Substitutions in a nanobody against a SinR family protein

The target was a SinR family protein from Mycobacteriaceae, or possibly one domain of it: MSTYYVVSYDLSKPGRDYEELHKFLRSHRDWAKVLESVWIVESDLTQLELVNAALKHMDANDHIIVTPYTGVAAWYNISPEVQKWIQKTHVS

The starting binder was a nanobody, numbered here sequentially along its chain: EVQLVESGGGLVQAGGSLRLSCVASGITVEDDVLAWYRQPPGNERDWVATIISDTLYYADSVKGRFTVSRDNAKNTLYLQMNSLEPEDTATYYCWDGDNKIWGQGTLVTVSS

Modelled complex:
Amino acid sequence: MSTYYVVSYDLSKPGRDYEELHKFLRSHRDWAKVLESVWIVESDLTQLELVNAALKHMDANDHIIVTPYTGVAAWYNISPEVQKWIQKTHVS
Amino acid sequence: EVQLVESGGGLVQAGGSLRLSCVASGITVEDDVLAWYRQPPGNERDWVATIISDTLYYADSVKGRFTVSRDNAKNTLYLQMNSLEPEDTATYYCWDGDNKIWGQGTLVTVSS
């Protein structure tokens, strides 16, 4: 059983390569990188499991929140690829 | 073109073992995010295991019995399945998270 989540983080070391965290976020059933630090992912994990797993790829001073995504969004000036993804996953 | 081809499925008795293979082309298994899923008959596709670099993730239902690994020289992802139970009967799929591509699946049937 899978759920869509919004994942948002603050990374304490600007300019550091967080490639392992990005790989983790791309490991889920589906994903979109909406903003530099905001993703939507479809995951088989619960929000607590998702946070705990993401922390393996983050530093102690980093911040993260994971919350269920309703399937409804509004946006301004995001990439065409992400817009198509959000529209495909939209729940009316 | 990215392709994932699963093999190694078959009929096995409960308690037995199988090793599934997923041969990749168009990607490098070392660099990509790869996972195993399974779809039991009449049910939704369920996550089984994921490998990211050297970090391994397993669903609770298979932890301790299944092991995911890869062979970079053969560009192949493996799923070693031990202590198989009838509930493990499913079509097993390889998945590439970076490209969002599924393999065709390989059927595993575990008889009692």

The site on the target combined a helical surface (E20, K23, F24, R26, S27, E49, A53, K56, H57), loop residues (H28, R29, D44, L45) and a strand carrying D30 and W31. The binder's CDR2 lay against the helices, its CDR3 reached R26 and the strand, and its framework met the loops.

Every structure and binding outcome described here was computed, not measured. Each design added substitutions to the running best, initially the starting nanobody, and replaced it only if predicted to bind better.

The first design was T55D+Y57F, in CDR2. The binder's T55 had rested on target H57, while its Y57 lay against target F24 and A53 and hydrogen-bonded to target H57. The pair was predicted to impair binding severely. No reliable complex emerged, perhaps because phenylalanine lacks the hydrogen-bonding hydroxyl and aspartate puts a charge at a packing position.

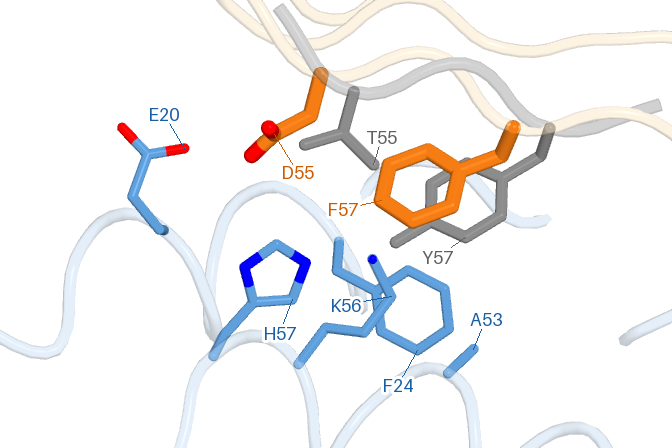
T55D+Y57F near target F24, K56 and H57, with old side chains gray, new ones orange and target residues blue. The close-ups each come from a single predicted structure, whose polar contacts are dashed; the text follows the consensus of the predictions, so the two can differ.

Y57T+G97W changed the same tyrosine and a CDR3 glycine whose backbone had hydrogen-bonded to target W31. Relative to the running best, this was expected to be very detrimental to binding. The pose became uncertain. Threonine may be too short to replace the ring, and tryptophan too large where the backbones approach.

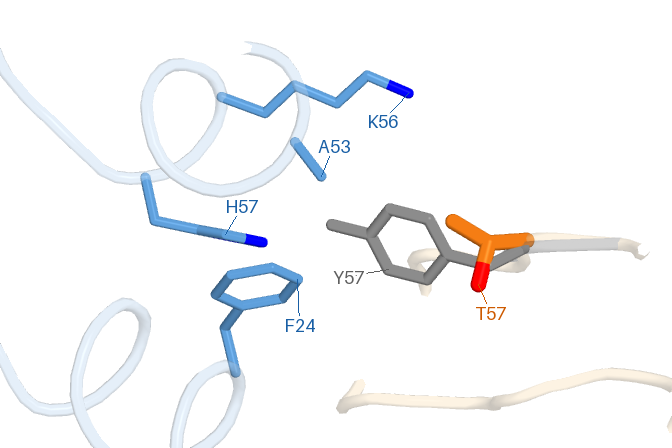
Y57T laid onto the earlier pose, with target F24, A53 and H57.

I52L+T55D altered two CDR2 residues: I52 had packed against target K23 and F24, and T55 against target H57. Predicted binding deteriorated. The model could not place the binder dependably, leaving both leucine's different branching and aspartate's charge as suspects.

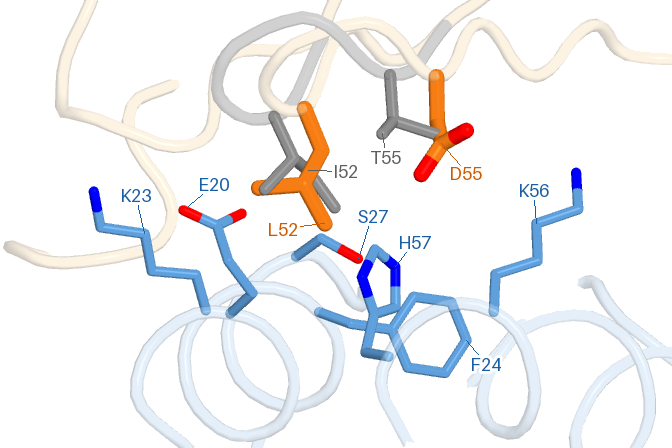
I52L+T55D beside target K23, F24 and H57.

Y57F+G97M removed the tyrosine hydroxyl near target H57 and added a side chain at the backbone contact with target W31. According to the structural model, it greatly decreased binding. No trustworthy pose emerged; a lost hydrogen bond or crowding at the strand could be responsible.

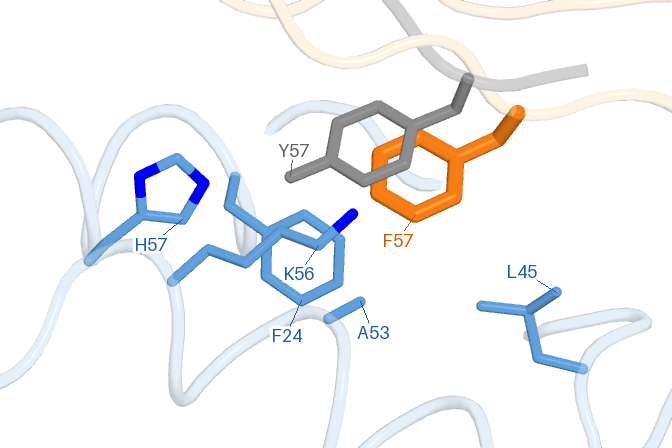
Y57F with target F24, A53 and H57.

I52S+Y57W replaced two binder residues that had leaned on target F24. Taken as a pair, these appeared in the prediction to disfavor binding strongly. The binder's placement was unresolved. Serine offers little nonpolar surface, and tryptophan may not fit the tyrosine's space.

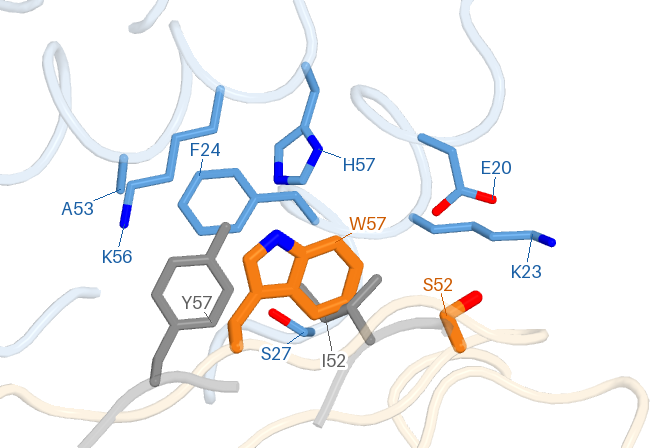
I52S+Y57W around target K23, F24 and H57.

I52S+G97N put polar side chains where isoleucine had covered target K23 and F24 and glycine had met target W31. It was predicted to weaken binding a great deal. The complex was again uncertain. Besides the lost packing, any side chain at binder position 97 might obstruct the backbone hydrogen bond.

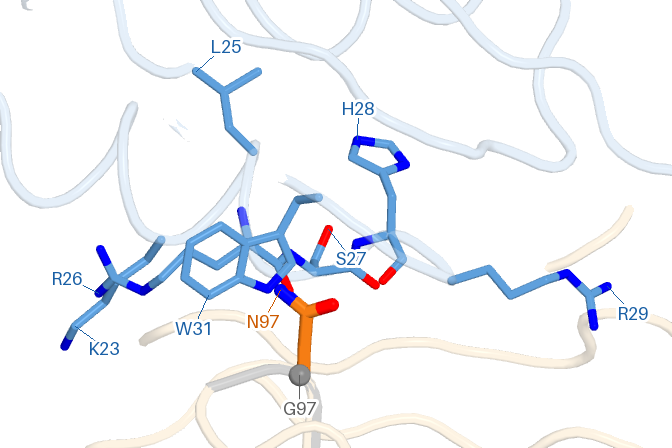
G97N laid onto the earlier pose, near target R26, R29 and W31.

S53G+Y57H changed the CDR2 serine that had hydrogen-bonded to target E20, along with the tyrosine on target F24, A53 and H57. This was expected to be highly beneficial for binding, and it became the running best. G53 only grazed E20. The new histidine kept the tyrosine's contacts, including the hydrogen bond, and also packed against target K56.

Elsewhere, binder V33 reached target R26 and binder Y37 hydrogen-bonded to the backbone of target S27, although binder D46 came near the like-charged target D44. A compact polar ring and a flexible glycine may have let the nanobody settle closer, but their contributions could not be separated.

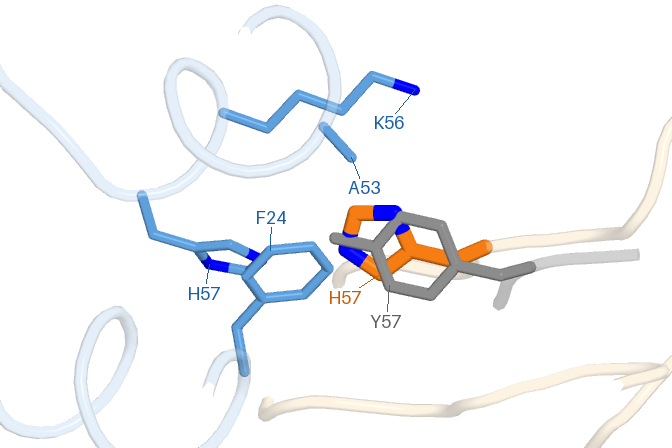
Y57H against target F24, A53, K56 and H57.

T55V+K100R came next. T55 now touched target K56 as well as H57, while K100, in CDR3, formed a salt bridge with target D30, packed on target W31 and hydrogen-bonded to its backbone. Predicted binding improved, making this the running best. Both new residues kept those contacts, and binder W102 gained packing against target R29. Valine exchanges a hydroxyl for a methyl, which plausibly suits a packing role, and arginine's broad, flat tip may serve an aspartate and an aromatic ring together.

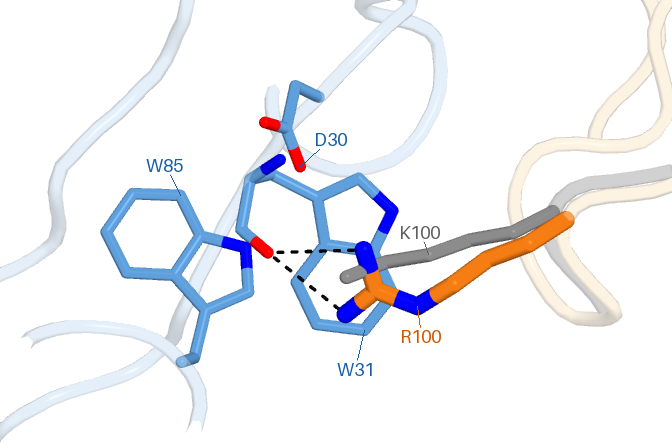
K100R with target D30, W31 and W85.

V55D+R100K revisited both positions, with valine on target K56 and H57 and arginine on target D30 and W31. According to the model, it sharply decreased binding. No dependable pose remained. Aspartate had now accompanied a loss in three different pairings, suggesting that it suited this spot poorly despite the nearby target lysine.

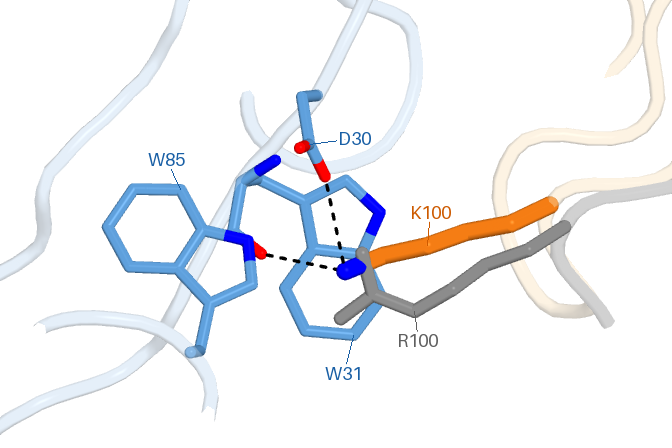
R100K with target D30, W31 and W85.

I52L+R100K paired that return to lysine with a change to the isoleucine now contacting target E20, K23, F24 and H57. Together they appeared to disfavor modelled binding heavily. Leucine kept the same neighbors and lysine still held target W31, but the salt bridge to target D30 disappeared. That loss may have mattered, though lysine had made the bridge in the starting design and leucine's shape could share the blame.

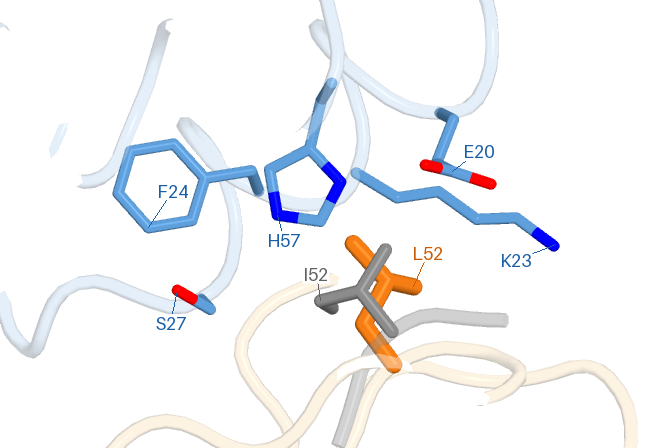
I52L among target E20, K23, F24 and H57.

G97W+R100I replaced both CDR3 residues that had hydrogen-bonded to target W31. It was predicted to damage binding badly. The model found no convincing complex. Isoleucine cannot pair with target D30, and tryptophan may have pushed the loop off the strand.

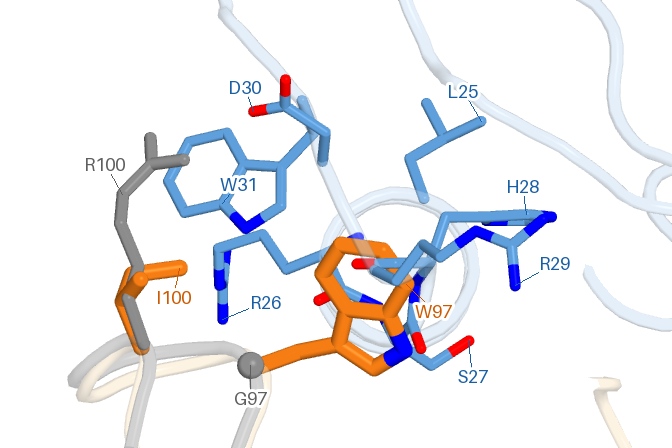
G97W+R100I laid onto the earlier pose, near target R29, D30 and W31.

D31Y+V33F moved to CDR1, where the backbone of binder D31 had hydrogen-bonded to target K23, and binder V33 had touched target K23, R26 and S27. The pair was expected to be very harmful to binding. The pose was poorly defined, possibly because the rings found no room against the helix.

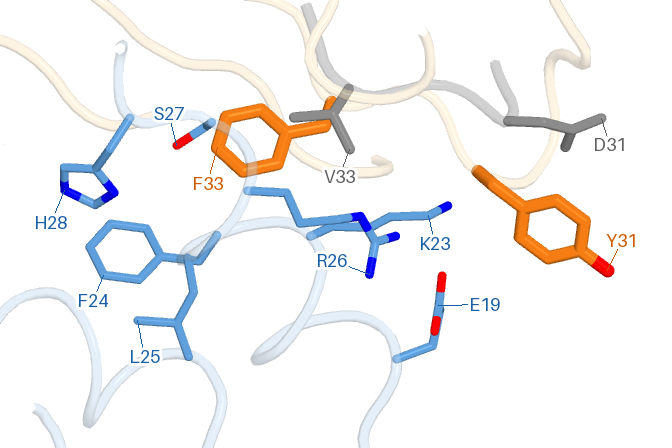
D31Y+V33F laid onto the earlier pose, beside target K23, R26 and S27.

D98V+R100W exchanged the CDR3 residues that had formed salt bridges with target R26 and D30, respectively. Predicted binding fell steeply. No credible pose was obtained, consistent with nonpolar side chains leaving those target charges without partners.

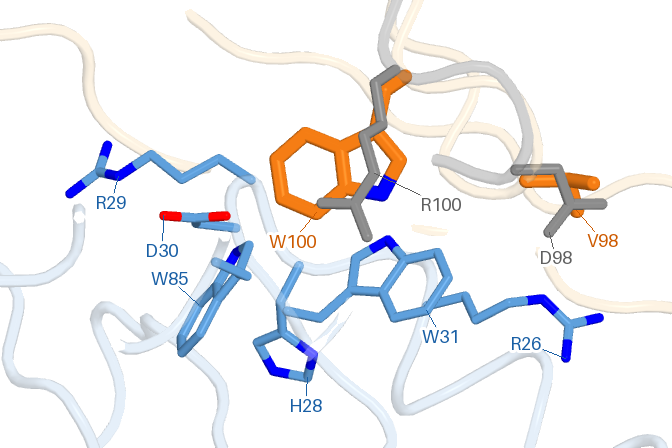
D98V+R100W laid onto the earlier pose, with target R26, D30 and W31.

L56F+D98N changed a CDR2 leucine that had only brushed target K56, and the aspartate paired with target R26. According to the model, it greatly reduced binding. The arrangement became uncertain. Asparagine keeps aspartate's size without its charge, so the salt bridge may have been important, although the added ring could also have interfered.

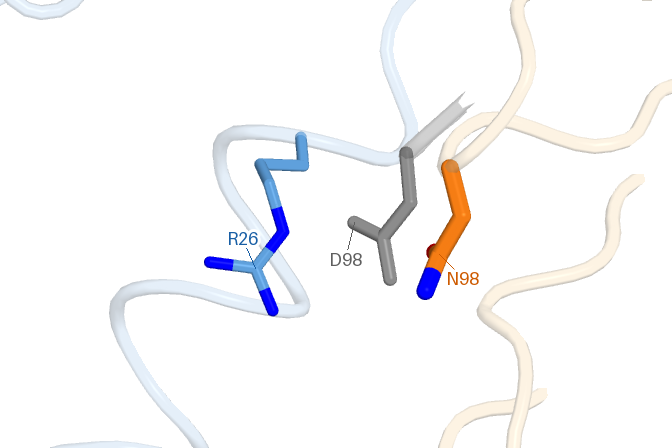
D98N facing target R26.

I52L+R100Q altered the isoleucine over target K23 and F24 and the arginine at target D30 and W31. As a pair, they appeared to disfavor predicted binding strongly. The binder had no reliable placement. Glutamine can hydrogen-bond but cannot form a salt bridge, and leucine may have fitted the helix less well.

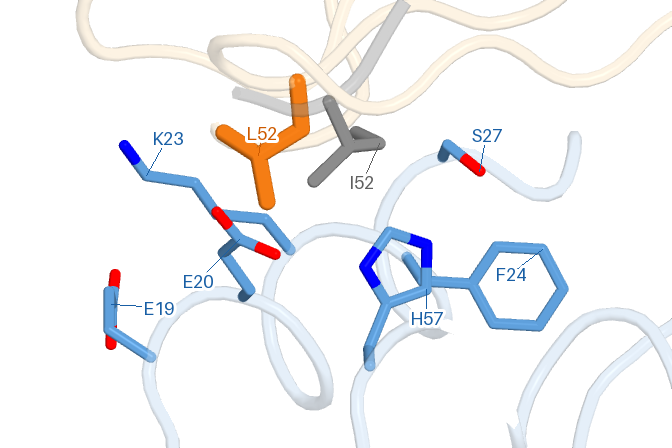
I52L laid onto the earlier pose, with target K23, F24 and H57.

V55I+D98E enlarged the valine on target K56 and H57 and the aspartate bridging to target R26, each by one carbon. This was predicted to improve binding, and it became the running best. Both residues kept their partners. In CDR1, binder D31 traded its backbone hydrogen bond for packing and a salt bridge with target K23; binder L34 also reached K23, while V33 left target K23 and S27. Extra nonpolar surface or a longer reach for the acid may have allowed this adjustment.

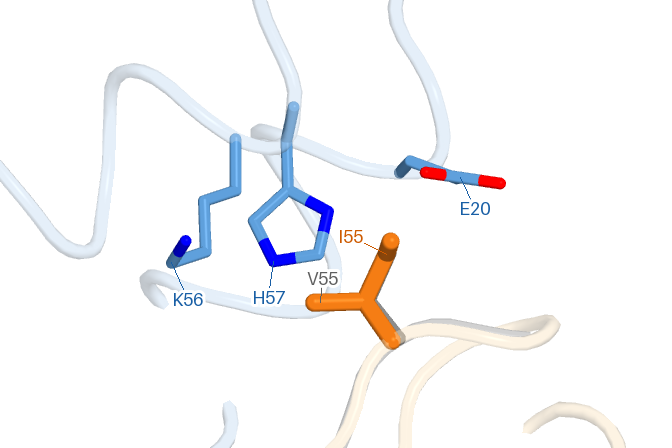
V55I near target E20, K56 and H57.

A35Y+E98Y replaced a CDR1 alanine at the edge of contact with target S27, and the glutamate paired with target R26. Against the running best, it was expected to be severely detrimental to binding. No firm pose resulted. One tyrosine removed a complementary charge, and the other may have overfilled a small space.

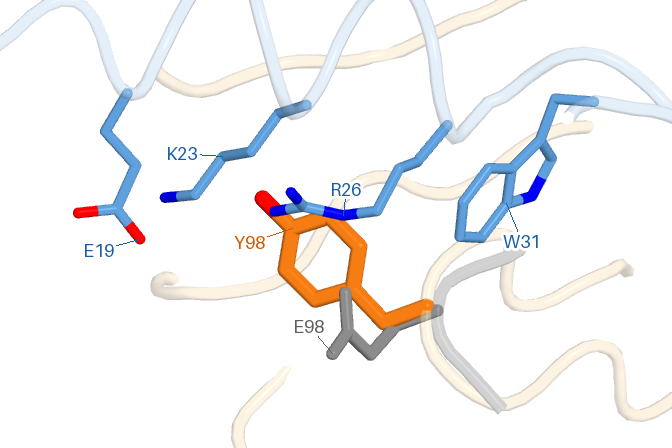
E98Y laid onto the earlier pose, near target K23, R26 and W31.

D31A+I52V shortened the aspartate bridging to target K23 and the isoleucine on target E20, K23, F24 and H57. Predicted binding held about steady, so the running best stayed. Alanine scarcely reached K23, while valine kept all of isoleucine's neighbors. Binder W47 gained packing on target D44, and binder E98 lost its packing, though not its salt bridge, with target R26. The bridge to K23 therefore seemed dispensable, and valine may have coped because it branches at the beta carbon, like isoleucine.

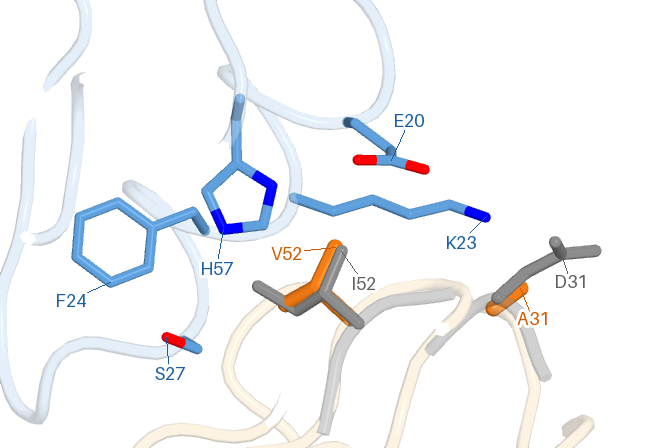
D31A+I52V beside target E20, K23 and F24.

L34M+R100G changed the CDR1 leucine resting on target K23 and the arginine engaging target D30 and W31. According to the model, it decreased binding drastically. The complex could not be placed with confidence. Glycine abandons all of arginine's side-chain contacts, a plausible cause, though methionine's part was unknown.

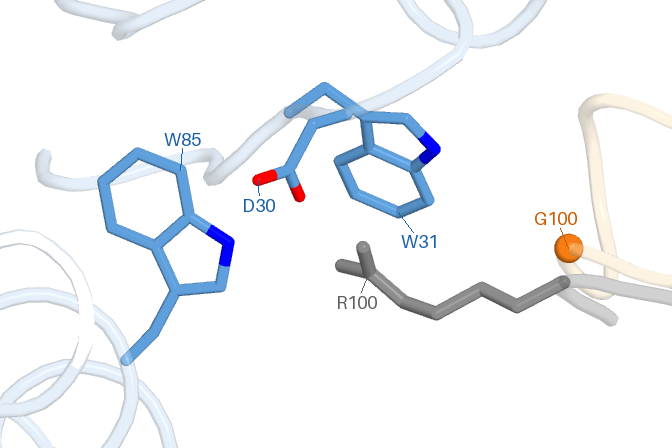
R100G laid onto the earlier pose, with target D30, W31 and W85.

The best design overall was the one produced by V55I+D98E. It carried S53G+T55I+Y57H+D98E+K100R relative to the start, had a confidently modelled interface, and was predicted to bind far better: EVQLVESGGGLVQAGGSLRLSCVASGITVEDDVLAWYRQPPGNERDWVATIIGDILHYADSVKGRFTVSRDNAKNTLYLQMNSLEPEDTATYYCWDGENRIWGQGTLVTVSS

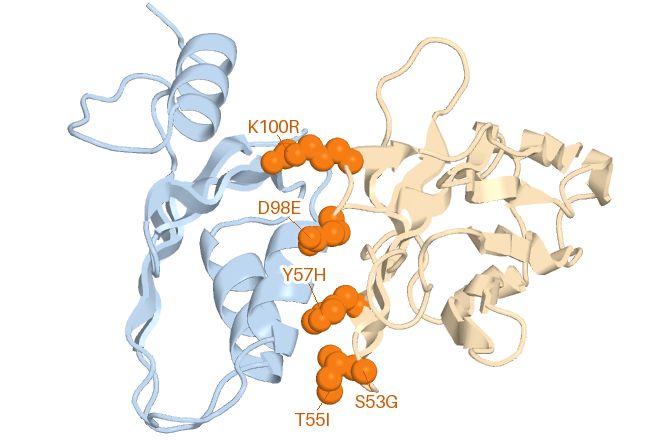
The final complex, with the target pale blue, the binder pale orange and side chains that differ from the start as orange spheres.

Since substitutions always came in pairs, the preferences at single positions are inferences. Against the target's helices, the predictions favor beta-branched nonpolar residues at binder positions 52 and 55, glycine at 53, and histidine at 57, packing on target F24, A53 and K56 while hydrogen-bonding to target H57. In CDR3 they favor glycine at 97 beside target W31, an acid at 98 for target R26, and arginine at 100 for target D30 and W31. Binder Y37, R45, W47, W95 and W102, never varied, supported the interface around target S27 to R29, D44 and L45.

The predictions argue against leucine or serine at binder position 52, aspartate at 55, phenylalanine, tryptophan or threonine at 57, larger residues at 97, uncharged residues at 98 or 100, and new aromatic rings in CDR1. Above all, they favor modest adjustments that preserve close packing on the helices and the complementary charges of CDR3.